# Nanobody design against a PilM-like type IV pilus assembly protein

The starting design was a 113-residue nanobody (VHH) directed at a type IV pilus assembly PilM-like protein from Pasteurellaceae, possibly a single domain of it.

Target: MKKTNVVMPIGIWLRDNKVEAVWLEKPQWARNKPQINPAPEAHSATLPLMPQVNLPQRIMREMTVPIKPQRTNLLFISAILPNFVWERSIVVPQKLSDQECAQQCQHLLASELPVSLDKVWFDYHATPLKQGTLIEMSAVLIEHAKAHMEKFMPFKIHVLDSVSHALSRAFNHIKSDLPNDVLYLYADDDYCIAFQQKGYDFNILQNSGTDLTALFEQYCSRFDTKPENVCAYVRHDSEKHQQEFAQRGWIHCQTDLPMIALGLALWNVHA

Starting nanobody: DVQLVESGGGLVQPGGSLRLSCAASESNLGYDVLAWYRQGPGEQRELVAVIENDGKTIYADSVKGRFTISRDNAKNMVYLLMSNLRPEDTAVYYCNRLFEPPWGQGTQVTVSS

Every structure here, and the effect of every mutation, was computed rather than measured. Numbering is sequential along each chain, not by an antibody scheme.

In the starting model, CDR3 Phe99 sat among the target's hydrophobic Phe84, Val85, Trp86, Leu113 and Leu141. CDR1 lay against target Asn83, Phe84 and Ser208, and CDR2 faced the helix bearing His144. In the framework, Tyr37 and Leu47 met the target's Pro114 loop, and Asp61 formed a salt bridge with target Lys119.

Each trial was compared with the parent sequence, the best design up to that point. All mutations were in the binder.

## Trial 1: E52Y, F99W

Together, E52Y and F99W were predicted to destabilize the complex severely. In the parent, CDR2 Glu52 hydrogen-bonded to target His144 and Phe99 occupied the hydrophobic patch. The variant could not be placed reliably, and neither mutation could be singled out.

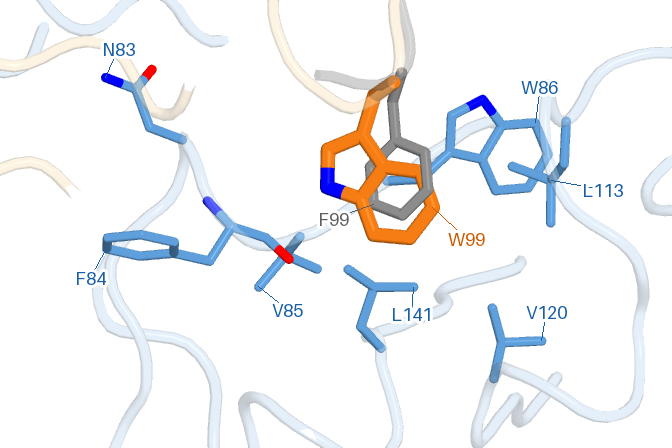
Binder mutation F99W near target Phe84, Trp86 and Leu113, with the old side chain gray, the new one orange and target residues blue. The close-ups each come from a single predicted structure, whose polar contacts are dashed; the description keeps to bonds found in a majority of the models.

## Trial 2: Y31W, L98K, E100S

A large predicted destabilization followed Y31W, L98K and E100S, and no dependable binding mode emerged. Tyr31 had rested on target Asp190 and Ser208, while Glu100 only grazed target Arg222. Replacing Leu98 with a charged lysine beside the target's nonpolar Leu141 was one plausible cost.

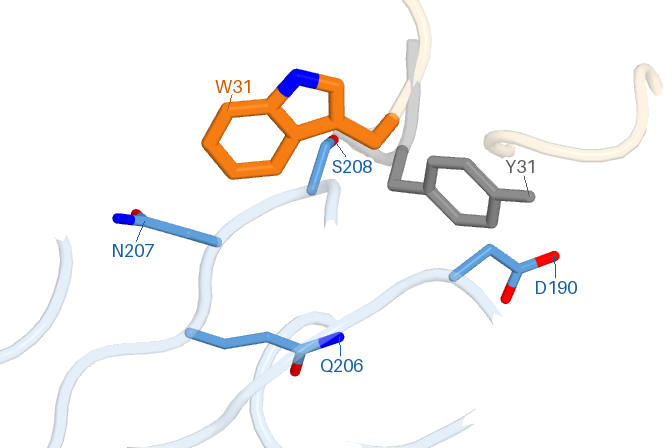
Y31W, overlaid on the parent's pose, near target Asp190 and Ser208.

## Trial 3: E52Y

E52Y alone was predicted to destabilize the complex strongly, leaving its geometry uncertain. In this parent, the binder may have relied on the hydrogen bond from Glu52 to target His144. This mutation could have accounted for trial 1, leaving the effect of F99W open.

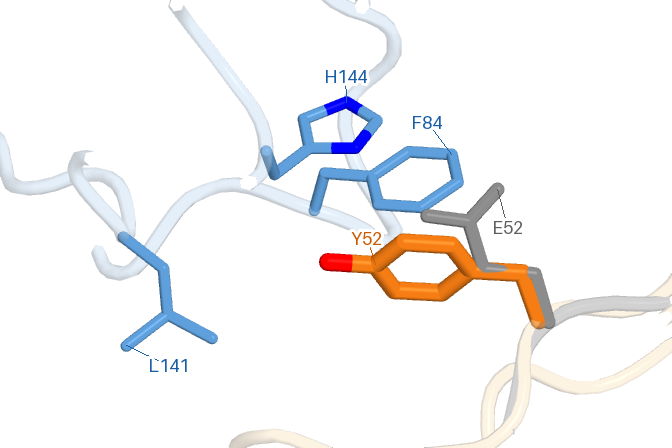
E52Y, overlaid on the parent's pose, near target Phe84 and His144.

## Trial 4: V50Y, I58M, L98I

The combination of V50Y, I58M and L98I was predicted to destabilize the complex. Binder Tyr50 reached target Phe84, and Ile98 met the same ring instead of target Leu141. Met58 did not maintain isoleucine's contacts with target Glu143 and His144, and the Glu52 hydrogen bond disappeared. The added packing apparently did not repay these losses.

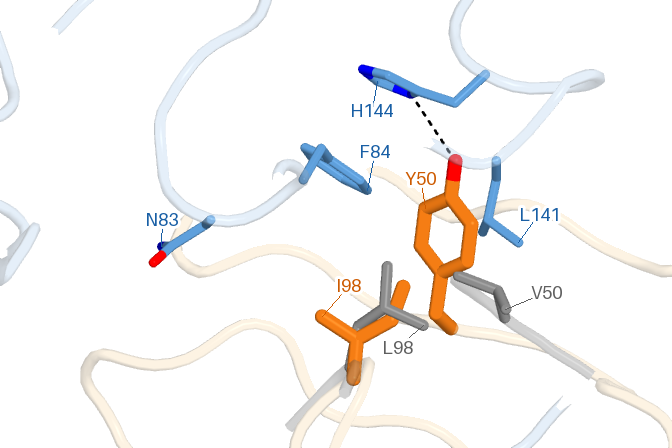
L98I and V50Y near target Phe84, Leu141 and His144.

## Trial 5: G30S, L98I

With G30S and L98I, predicted stability fell. Binder Ser30, like the glycine before it, only brushed target Ser208. Ile98 made glancing contact with target Asn83 and Leu141, whereas leucine had fitted against Leu141, suggesting that branching nearer the backbone suited this site less well.

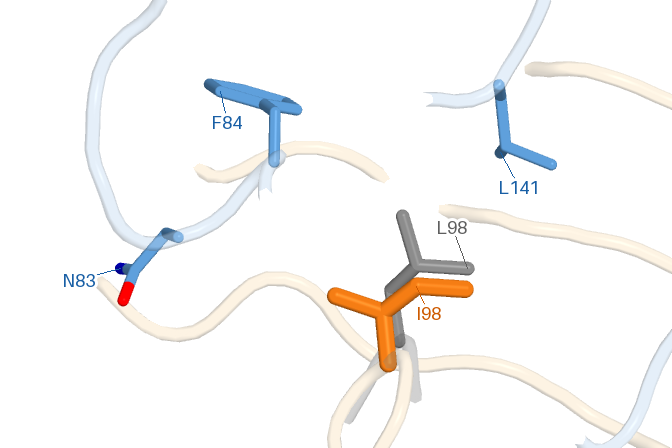
L98I near target Asn83, Phe84 and Leu141.

## Trial 6: N28A, V50I, E100Y

N28A, V50I and E100Y were also predicted to destabilize the complex. In CDR3, Tyr100 gained a hydrogen bond to target Arg222, though it gave up a complementary charge. Ala28 lost a faint contact with target Ser208, and Ile50 remained marginal to target Leu141. These small shifts did not clearly explain the result.

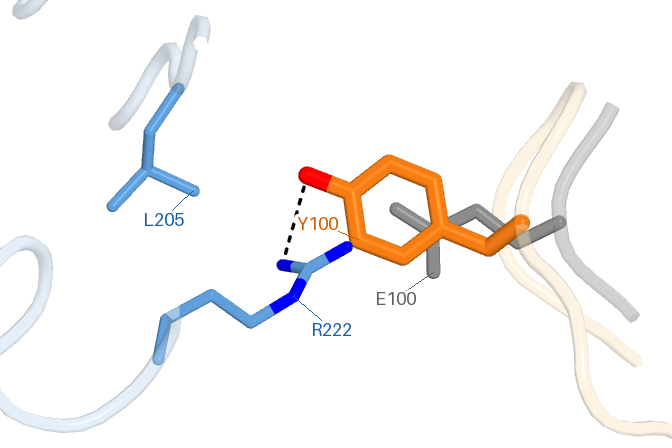
E100Y near target Leu205 and Arg222.

## Trial 7: G30K, V33H, L98Y

Introducing G30K, V33H and L98Y sharply destabilized the predicted complex, and no reliable arrangement was found. Binder Val33 had lain against target Asn83 and Phe84, and Leu98 against target Leu141. Larger, more polar rings may have fitted these sites poorly, although the lysine's role was unresolved.

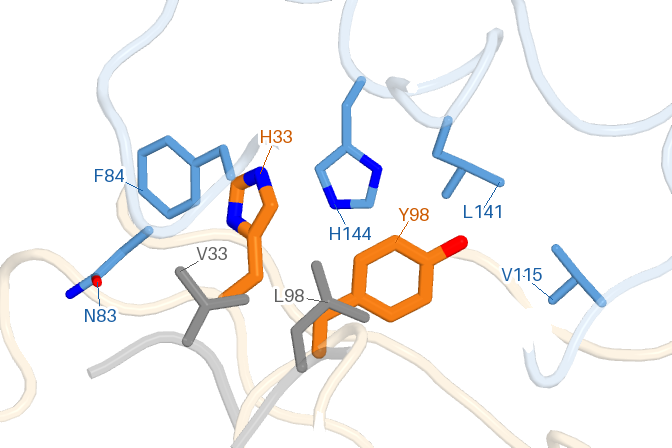
L98Y and V33H near target Asn83, Phe84 and Leu141.

## Trial 8: N28D, Y31I, K56F

N28D, Y31I and K56F were predicted to stabilize the complex, and all three were carried forward. K56F removed a positive charge near target Lys151 and laid a ring against target Ala147, while binder Asp54 gained a salt bridge to Lys151. In CDR1, Asp28 settled against target Ser208, and Ile31 met target Tyr191 instead of Asp190, losing a backbone hydrogen bond to Ser208. Relief of charge repulsion was a plausible contributor, but no mutation was tested alone.

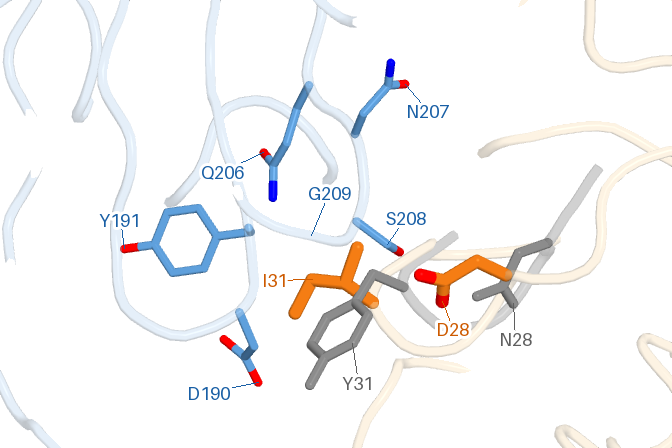
Y31I and N28D near target Asp190, Tyr191 and Ser208.

## Trial 9: V33P

The single mutation V33P was predicted to stabilize the complex further and entered the parent sequence. Proline kept valine's contacts with target Asn83 and Phe84. Binder Asp32 gained a hydrogen bond to Asn83, while Ile31 lost its own, along with its contact with target Ser208. Binder Arg97 also no longer lay near the like-charged target Arg222. Proline restricts the backbone and may have held CDR1 in a favorable shape.

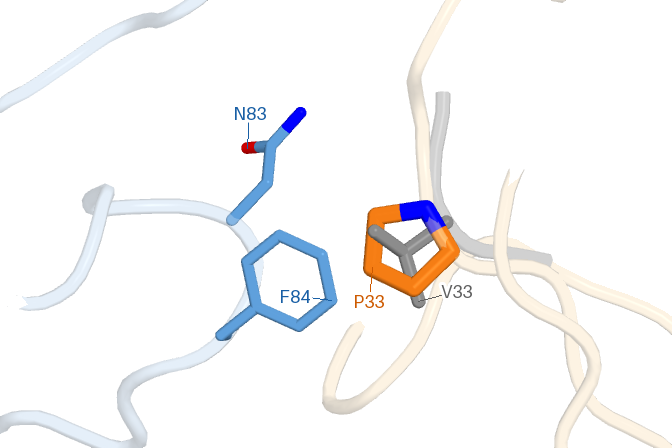
V33P near target Asn83 and Phe84.

## Trial 10: I58Y, F99Y

Pairing I58Y with F99Y was predicted to destabilize the complex greatly. Binder Tyr99 retained target Phe84, Val85 and Trp86 but lost Leu113 and Leu141, perhaps because its hydroxyl suited the nonpolar site poorly. Tyr58 exchanged target His144 for Leu141, which binder Leu98 no longer reached. A new salt bridge from binder Lys64 to target Glu143 did not compensate.

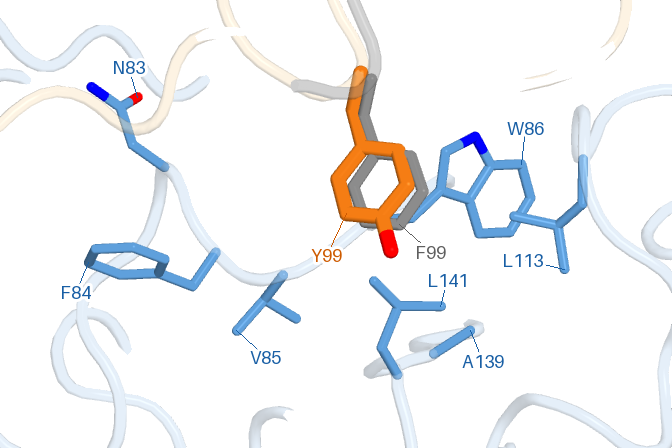
F99Y near target Phe84, Trp86, Leu113 and Leu141.

## Trial 11: L29I, D32P, Y59F

L29I, D32P and Y59F lowered the predicted stability. Proline could not reproduce the hydrogen bond from Asp32 to target Asn83, and Ile29 lacked leucine's backbone bond to target Ser208. Binder Ile31 left target Tyr191, and Phe59 lost a slight contact with target Glu143. A loosened CDR1 was the likeliest explanation.

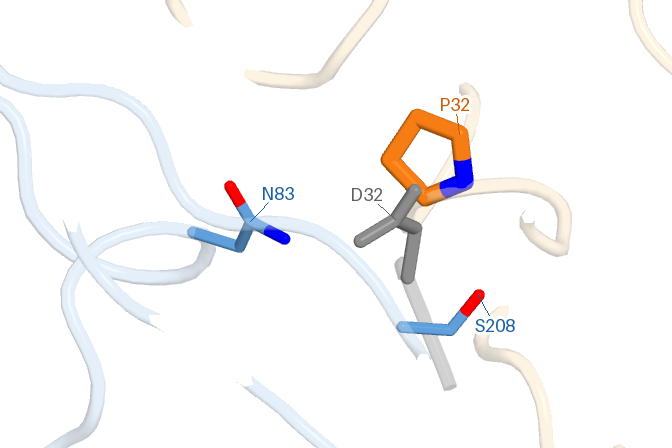
D32P near target Asn83 and Ser208.

## Trial 12: I31G, P33V, F99W

Marked destabilization was predicted for I31G, P33V and F99W, with no trustworthy placement of the binder. Glycine removed the side chain that had met target Tyr191, and valine undid the favorable proline of trial 9. Both could have made CDR1 more flexible, again obscuring the effect of tryptophan.

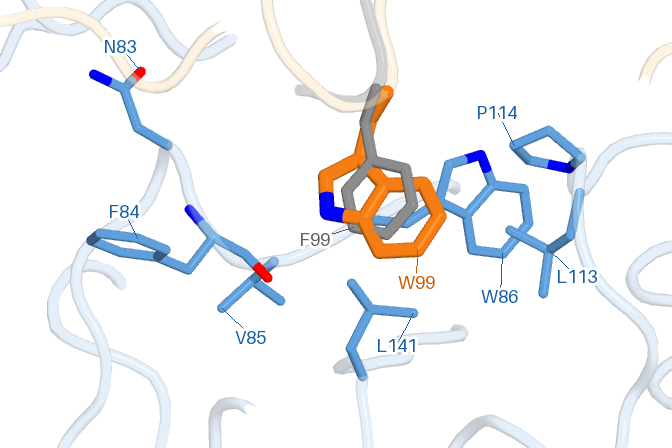
F99W near target Phe84, Trp86 and Leu113.

## Trial 13: G30R, F99W

G30R and F99W were predicted to stabilize the complex, and both joined the parent sequence. Binder Trp99 retained contact with target Val85, Trp86, Leu113 and Leu141, reached Pro114, and hydrogen-bonded to the backbone of Phe84. An indole offers both a broad nonpolar face and an NH donor, which probably suited this site. Arg30 only skimmed target Ser208, but binder Asp28 and Ile31 gained contact there, so it may have helped indirectly.

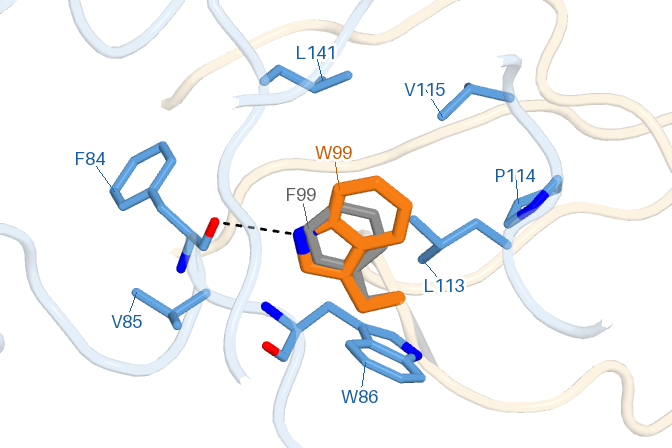
F99W near target Phe84, Trp86, Leu113 and Pro114.

## Trial 14: F56W, L98V

For F56W with L98V, the prediction was severe destabilization, without a well-defined complex. Tryptophan may have been too bulky where Phe56 met target Ala147, or valine too short to replace Leu98 against target Leu141.

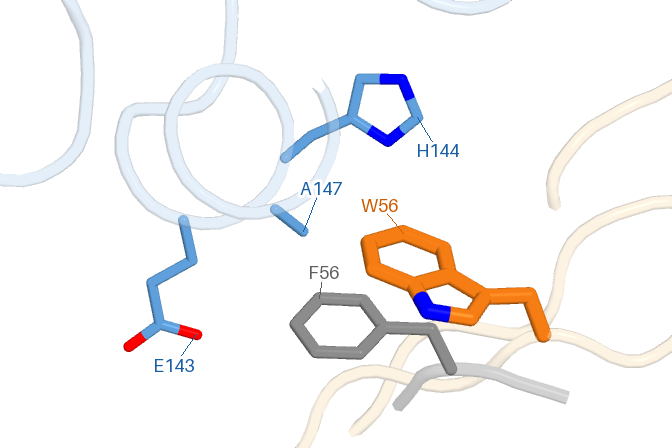
F56W near target Glu143, His144 and Ala147.

## Trial 15: D32E, F56Y

The conservative mutations D32E and F56Y were predicted to destabilize the complex. Binder Glu32 kept the hydrogen bond to target Asn83 and added one to the backbone of Ser208, and Tyr56 still met target Ala147. Binder Leu98, however, lost target Leu141, which may have outweighed the extra bond.

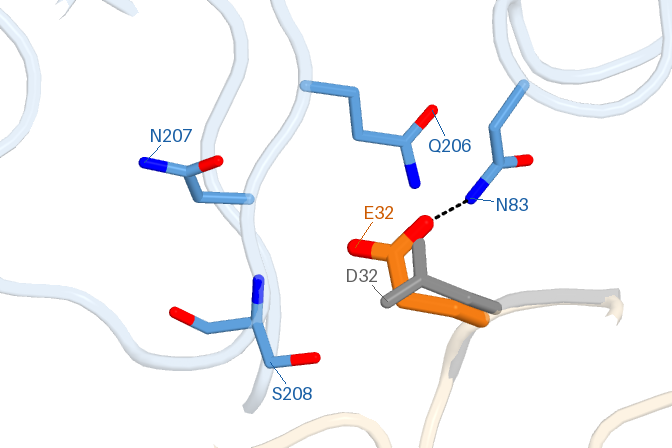
D32E near target Asn83 and Ser208.

## Trial 16: I31T, W99D

I31T and W99D were predicted to destabilize the complex profoundly, and the binder's position became uncertain. Aspartate replaced the large ring in the hydrophobic patch with a small charged group, probably the main penalty. Threonine also reduced the nonpolar surface that Ile31 had offered target Tyr191, Gln206 and Ser208.

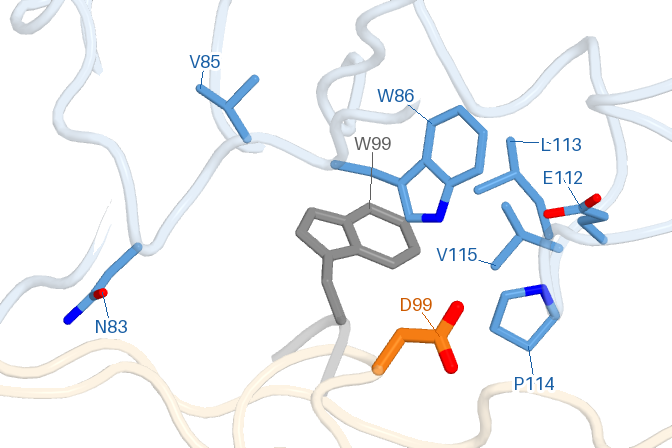
W99D, overlaid on the parent's pose, near target Trp86, Leu113 and Pro114.

## Trial 17: D28G, E52Y, F56M

D28G, E52Y and F56M left predicted stability essentially unchanged, and the parent was retained. Binder Gly28 preserved the backbone hydrogen bond to target Ser208. Tyr52 lay against target Phe84 and His144 without glutamate's hydrogen bond, while Met56 spread across target Glu143, His144 and Ala147. Framework Gln44 lost its bond to the backbone of target Ser111. Unlike in trial 3, E52Y was tolerated, perhaps because other contacts now supported the interface.

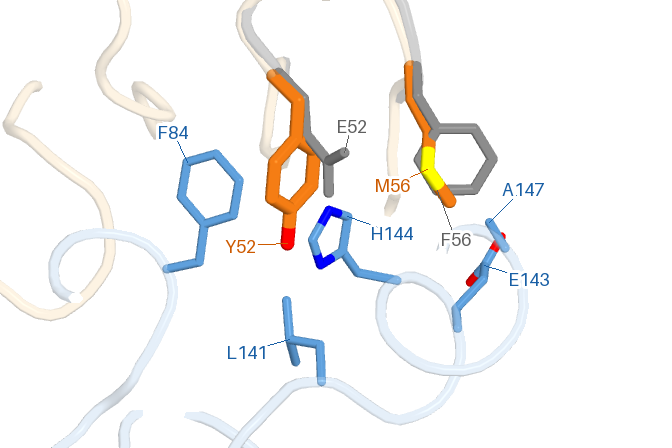
F56M and E52Y near target Phe84, His144 and Ala147.

## Final design and what the target favors

The best design came from trial 13 and carried N28D, G30R, Y31I, V33P, K56F and F99W. Its interface was confidently modelled and predicted to be far more stable than the starting one.

Final nanobody: DVQLVESGGGLVQPGGSLRLSCAASESDLRIDPLAWYRQGPGEQRELVAVIENDGFTIYADSVKGRFTISRDNAKNMVYLLMSNLRPEDTAVYYCNRLWEPPWGQGTQVTVSS

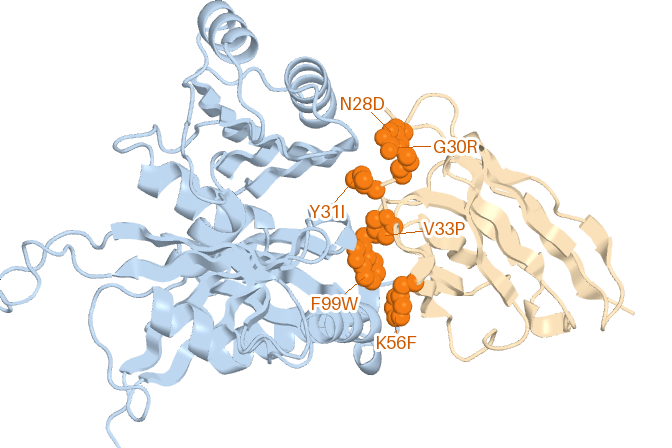
The final complex, with the target pale blue, the binder pale orange and side chains differing from the start as orange spheres.

The predictions favored a large aromatic at binder position 99, in the patch formed by target Val85, Trp86, Leu113 and Leu141, with tryptophan also bonding to the Phe84 backbone. Beside it, they favored Leu98 against target Leu141. In CDR1, they favored Pro33 against target Asn83 and Phe84, Asp32 bonded to Asn83, and nonpolar Ile31 near Tyr191. In CDR2, they favored an uncharged, nonpolar residue at 56 against target Ala147 and acidic Asp54 opposite Lys151, with Glu52 the safer partner for His144. Unmutated framework residues held the target's Pro114 loop and Lys119.

The predictions argued against a charge or hydroxyl at 99, a positive charge near target Lys151, and any tested replacement of Leu98, although these were only examined alongside other mutations. An extra hydrogen bond did not by itself ensure a more stable predicted complex.